User: A phenylalanine on a helix, flanked by an isoleucine and a leucine, marks this site on a bacterial UbiD family decarboxylase. I have an antibody Fv designed against it.

The target sequence: MNYIEELKDVIRHLHGVEATHLESVPVTEKFRGKTIWDGVVEVFELKGHPQSNRMYAWAHETDDPQGKRQHVTVLHSHPVTSPQTAVRAAIIQEFRTLDTAEET

The starting Fv: VH: QVQLVQSGAEVKKPGSSVKVSCKASGYDFELYYINWVRQAPGQGLEYLGIIAPIFDKTNYNEKFKGRVTITADKSTSTAYMELSSLRSEDTAVYYCAREPIPGFNIKDSKYVWGQGTMVTVSS VL: DVVMTQSPLSLPVTLGQPASISCRSSQSLVDINGYQHLYWFQQRPGQSPRRLIYQGSNRSSGVPDRFSGSGSGTDFTLKISRVEAEDVGVYYCMQTFVHPRTFGQGTKLEIK

How do they meet?

Reply: The structures and binding outcomes here all come from computation, with nothing measured. Numbering runs sequentially along each chain, not by an antibody scheme.

That phenylalanine is target Phe95. The heavy-chain loops gather around it and target Phe31, Ile36, Ile91 and Leu98. The light chain lies mainly along the target stretch from Thr62 to Thr73.

User: Take heavy-chain Ile106 to Val with Ser109 to Asn. The isoleucine has no steady contact, and the serine hydrogen-bonds to the backbone of target Asp63. Is the binder expected to become less sticky?

Reply: No, it is predicted to become stickier, so both mutations carry forward. The asparagine bonds to the backbone of target Glu61 and rests against Thr62, while the valine only grazes Glu61. A better fit to this loop may be the reason, though neither mutation is tested alone.

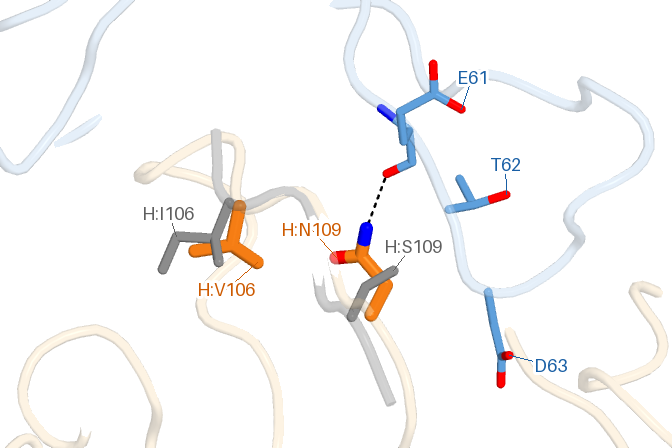
Heavy-chain Ser109 to Asn and Ile106 to Val, with old side chains gray, new ones orange, and target Glu61, Thr62 and Asp63 blue. Throughout, dashed lines are the polar contacts of just the one model drawn; the discussion ignores those that don't recur across predictions.

User: Heavy-chain Phe55 lies against target Phe31 and Phe95. Would Phe55 to Met make a stronger or a weaker candidate?

Reply: Neither; it seems equivalent in the prediction and is not kept. Methionine reaches both target rings, suggesting that a flexible hydrophobic side chain can stand in for an aromatic one here.

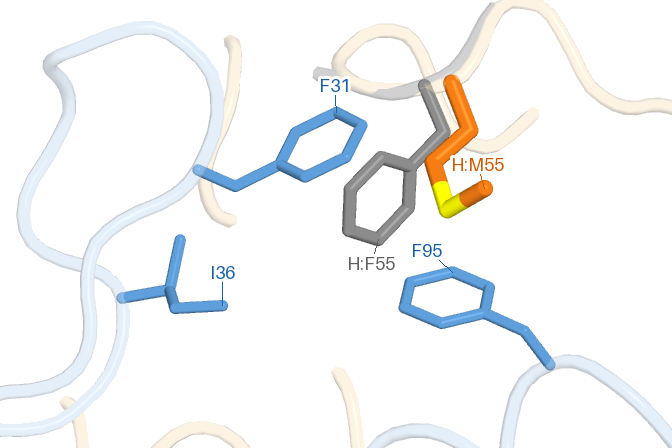
Heavy-chain Phe55 to Met, with target Phe31, Ile36 and Phe95.

User: Heavy-chain Ile50 just brushes target Leu98. Might the Ile50 to Leu mutant be predicted to bind more poorly?

Reply: Yes, poorer binding is expected, so isoleucine stays. Leucine makes the same faint contact, but heavy-chain Asn59 loses its hydrogen bond to the backbone of target Leu98. The different branching may unsettle neighbouring binder residues.

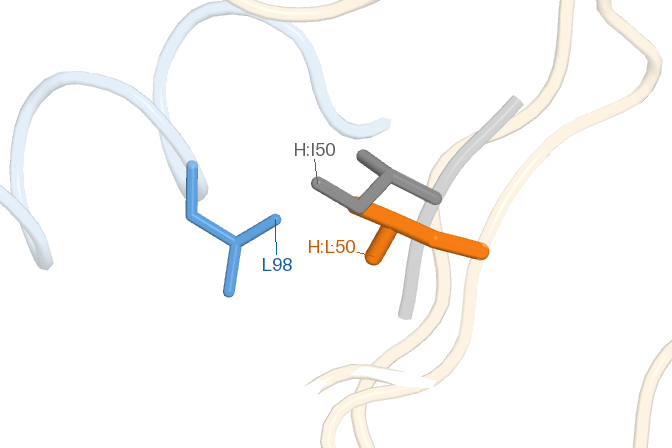
Heavy-chain Ile50 to Leu, beside target Leu98.

User: Imagine changing only heavy-chain Lys107 to Thr in the best design so far. The lysine scarcely reaches target Glu61. How would modelled affinity compare?

Reply: Predicted affinity is lower, and lysine remains. Threonine has no steady target contact, and heavy-chain Leu31 slips off target Ile36. Positive charge may be useful near this acidic target loop, but the direct contacts explain little.

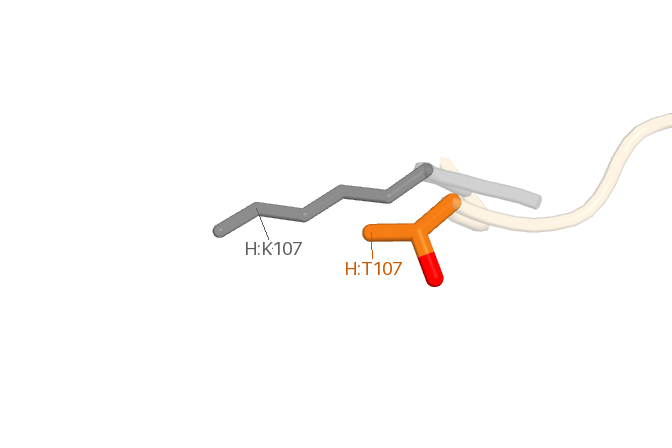
Heavy-chain Lys107 to Thr, with no target residue close enough to draw.

User: Heavy-chain Gly103 sits at the edge of contact with target Trp37 and Ile91. Would you keep or drop Gly103 to Phe?

Reply: Either way; modelled binding doesn't shift, so the design stays as it is. The ring meets target Val72, Ala90, Ile91 and Glu94. The heavy-chain Val106 backbone also bonds to target His60, and heavy-chain Lys110 forms a salt bridge with target Asp63. Perhaps the cost of accommodating so much bulk cancels these gains.

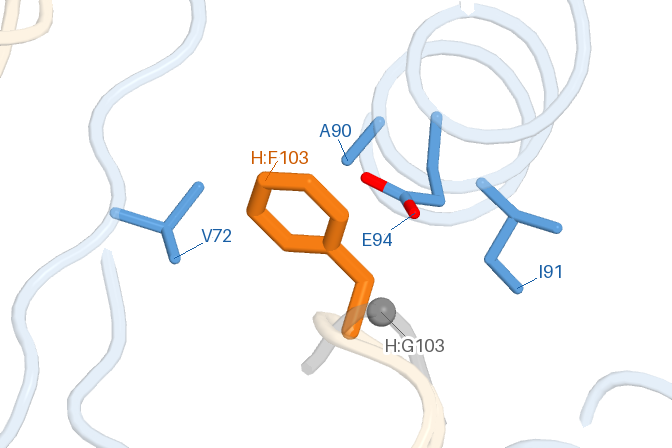
Heavy-chain Gly103 to Phe, with target Val72, Ala90, Ile91 and Glu94.

User: Heavy-chain Phe104 nestles among target Ile36, Ile91 and Phe95. How does Phe104 to Val look for binding?

Reply: Poor; predicted binding deteriorates, and the mutant is dropped. Valine reaches only target Phe95, and heavy-chain Ile54 loses touch with target Phe31. Valine is probably too short to span the hydrophobic surface between the target's strand and helix.

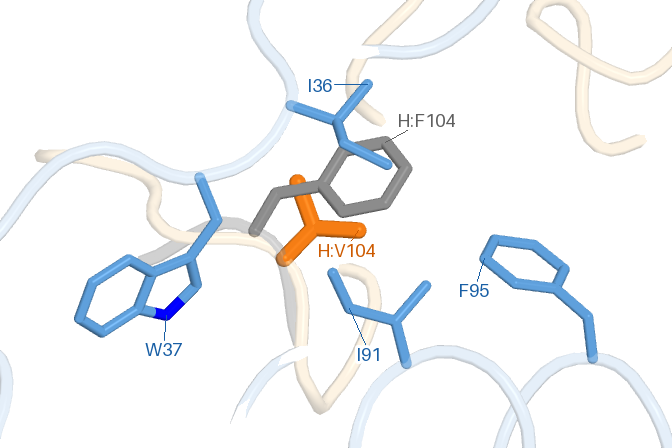
Heavy-chain Phe104 to Val, with target Ile36, Trp37, Ile91 and Phe95.

User: Back at the glycine that skims target Trp37 and Ile91, is heavy-chain Gly103 to Ala predicted to make the binder less sticky?

Reply: No, it is computed to be stickier and becomes the best design so far. The alanine fits against target Ile91 and Glu94. The bonds to target His60 and Asp63 seen with phenylalanine appear again, so they alone cannot explain the gain. A methyl group plausibly fills a small gap and steadies the loop without crowding it.

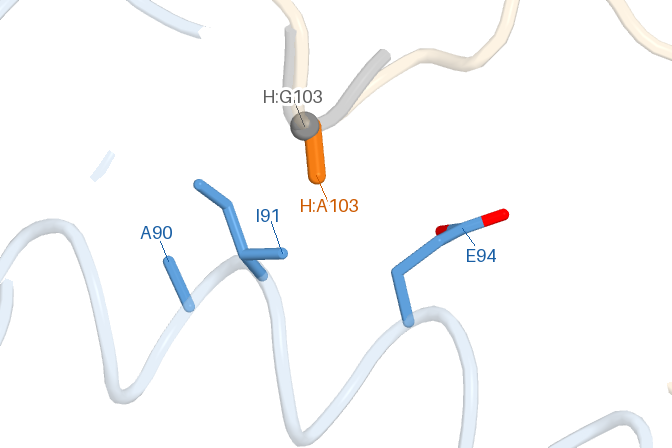
Heavy-chain Gly103 to Ala, with target Ala90, Ile91 and Glu94.

User: Consider heavy-chain Phe104 to Leu with Lys107 to Thr. The ring touches target Ile36, Ile91 and Phe95, and the lysine now shares a backbone-to-backbone hydrogen bond with target Asp63. Stronger or weaker in the prediction?

Reply: Neither; the pair is predicted to be equivalent and is not adopted. Leucine keeps all three hydrophobic partners, while threonine has no steady contact. Leucine apparently has the reach that valine lacks. The threonine mutation is unfavourable alone in the earlier design, and either leucine or the changed background could mask that here.

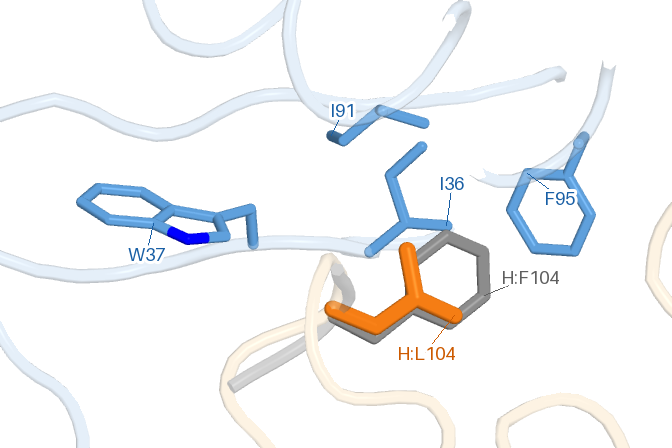
Heavy-chain Phe104 to Leu, with target Ile36, Trp37, Ile91 and Phe95.

User: Heavy-chain Phe55 still touches target Phe31 and Phe95. Might the Phe55 to Tyr mutant be predicted to bind more poorly?

Reply: No; binding is expected to be similar, and phenylalanine stays. Tyrosine meets the same two target rings, and its hydroxyl appears to add nothing useful.

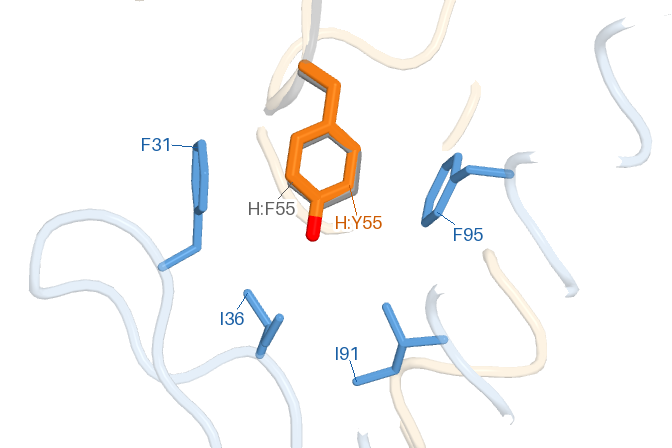
Heavy-chain Phe55 to Tyr, with target Phe31, Ile36, Ile91 and Phe95.

User: Imagine heavy-chain Asp28 to Leu together with Pro102 to Ala. The aspartate forms a salt bridge with target Lys34, and the proline leans on target Glu94. How would predicted affinity compare?

Reply: Computed affinity is roughly unchanged, so neither carries forward. Leucine makes no steady contact, and alanine only skims target His60, Gln70 and Glu94. The salt bridge may be dispensable, or new contacts may compensate, such as heavy-chain Ile101 settling against target Glu94.

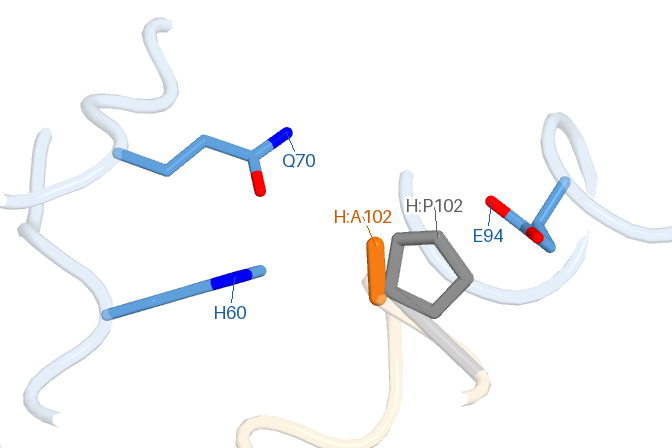
Heavy-chain Pro102 to Ala, with target His60, Gln70 and Glu94.

User: Would you keep or drop heavy-chain Glu30 to Trp with light-chain Tyr35 to Gln? The glutamate touches target Lys34 and pairs with its charge. The tyrosine lies on target Gln70 and hydrogen-bonds to the side chain and backbone of His71.

Reply: Either way; predicted binding holds level, and the design is unchanged. Tryptophan still touches target Lys34 and glutamine still touches target Gln70, but those polar bonds disappear. New hydrogen bonds may offset them, including one from the heavy-chain Pro102 backbone to target His60.

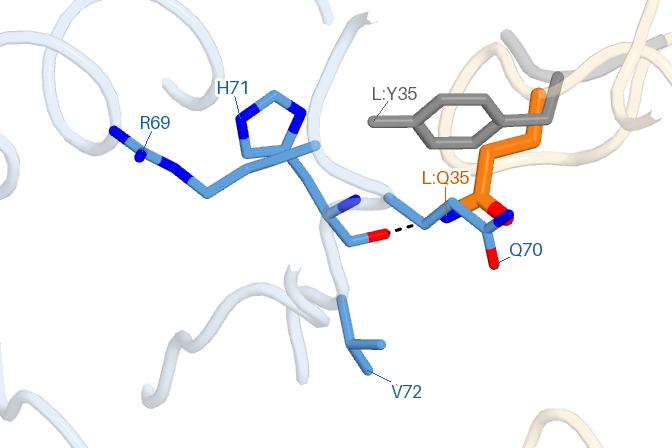
Light-chain Tyr35 to Gln, with target Arg69, Gln70, His71 and Val72.

User: How does heavy-chain Pro102 to Arg with light-chain Tyr35 to Asn look? The proline rests on target Glu94, and the tyrosine engages target Gln70 and His71.

Reply: Promising: modelled binding improves, making this the best design so far. Both new residues touch target Gln70. The arginine's backbone bonds to target His60, and asparagine keeps the bond to the target His71 backbone that glutamine loses. Light-chain Asn33 also gains contacts with target His71. The smaller side chain may let the light-chain loop settle along that strand, but the credit belongs to the pair.

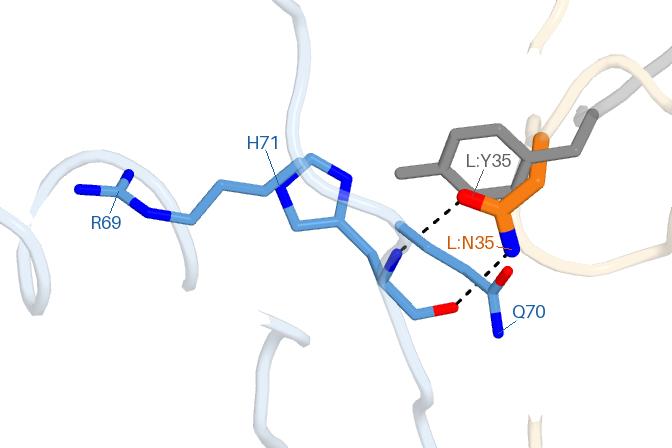
Light-chain Tyr35 to Asn, with target Arg69, Gln70 and His71.

User: With heavy-chain Ala52 to Tyr and light-chain Asn58 to Asp, is the binder expected to become less sticky? The alanine touches target Phe95. The asparagine lies against target Gly67 and Lys68, bonding to the latter's backbone.

Reply: Yes, it is predicted to be less sticky, so both are dropped. Tyrosine reaches target Phe95 and Leu98. Aspartate keeps the backbone bond and adds a hydrogen bond to target Thr62, but sits near the negative charge of target Asp64. Repulsion, crowding by the tyrosine, or both could be responsible.

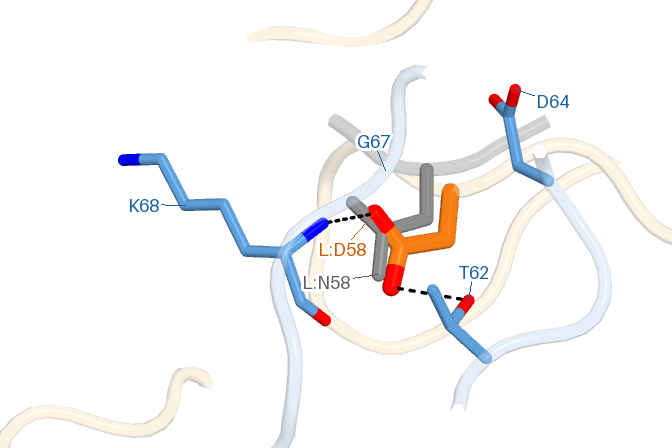
Light-chain Asn58 to Asp, with target Thr62, Asp64, Gly67 and Lys68.

User: Light-chain Gln55 rests against target Gln70. Would Gln55 to Glu be a stronger or a weaker candidate?

Reply: Neither; it is modelled as equivalent, and glutamine stays. Glutamate keeps that contact, suggesting that shape matters more than charge here. Elsewhere, light-chain Arg59 gains a salt bridge with target Asp64, while heavy-chain Arg102 leaves target Gln70.

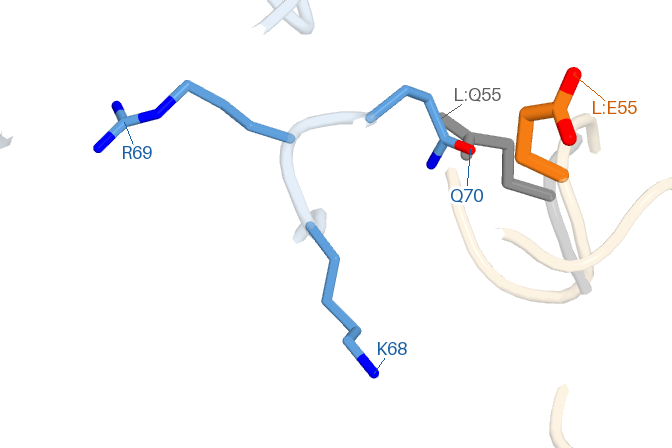
Light-chain Gln55 to Glu, with target Lys68, Arg69 and Gln70.

User: Might the mutant combining heavy-chain Arg102 to Ser with light-chain Arg59 to Lys be predicted to bind more poorly? The first arginine touches target Gln70 and bonds through its backbone to target His60. The second bonds through its backbone to target Asp64.

Reply: No; similar binding is expected, and both arginines stay. The two backbone bonds survive, and serine trades the contact with target Gln70 for a hydrogen bond to target Glu94. Neither arginine side chain seems essential.

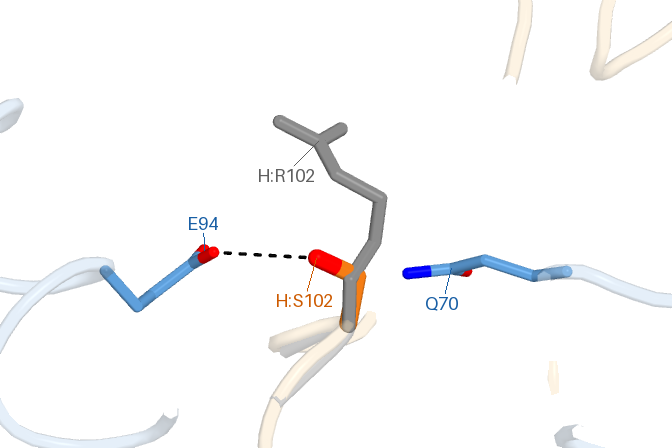
Heavy-chain Arg102 to Ser, with target Gln70 and Glu94.

User: Which design ranks best overall?

Reply: It combines heavy-chain Pro102 to Arg, Gly103 to Ala, Ile106 to Val and Ser109 to Asn with light-chain Tyr35 to Asn. Its predicted binding is far better than the start's, and its interface is confidently modelled.

Its sequence: VH: QVQLVQSGAEVKKPGSSVKVSCKASGYDFELYYINWVRQAPGQGLEYLGIIAPIFDKTNYNEKFKGRVTITADKSTSTAYMELSSLRSEDTAVYYCAREPIRAFNVKDNKYVWGQGTMVTVSS VL: DVVMTQSPLSLPVTLGQPASISCRSSQSLVDINGNQHLYWFQQRPGQSPRRLIYQGSNRSSGVPDRFSGSGSGTDFTLKISRVEAEDVGVYYCMQTFVHPRTFGQGTKLEIK

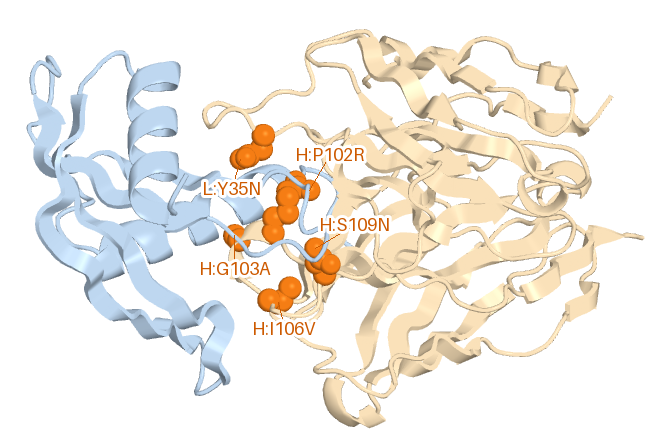
The whole final complex, with the target pale blue, the binder pale orange, and side chains that differ from the start as orange spheres.

User: What does this target want from a binder?

Reply: The predictions favour well-fitted hydrophobic cover around target Phe95. Heavy-chain position 104 needs enough reach to meet target Ile36 and Ile91 too, as phenylalanine and apparently leucine do. Heavy-chain position 103 does better with alanine than with glycine or phenylalanine, while heavy-chain position 55 accepts phenylalanine, tyrosine or methionine.

Along target His60 to Thr73, they favour polar residues that can bond to backbone. Asparagines at heavy-chain position 109 and light-chain position 35 fit that pattern, though each arrives with a second mutation and only the latter keeps its bond in the final model. Either salt bridge to target Lys34 seems replaceable.

Avoid valine at heavy-chain position 104, leucine at heavy-chain position 50, and heavy-chain Lys107 to Thr on its own. The predictions also disfavour combining a bulky ring at heavy-chain position 52 with a negative charge at light-chain position 58, beside target Asp64.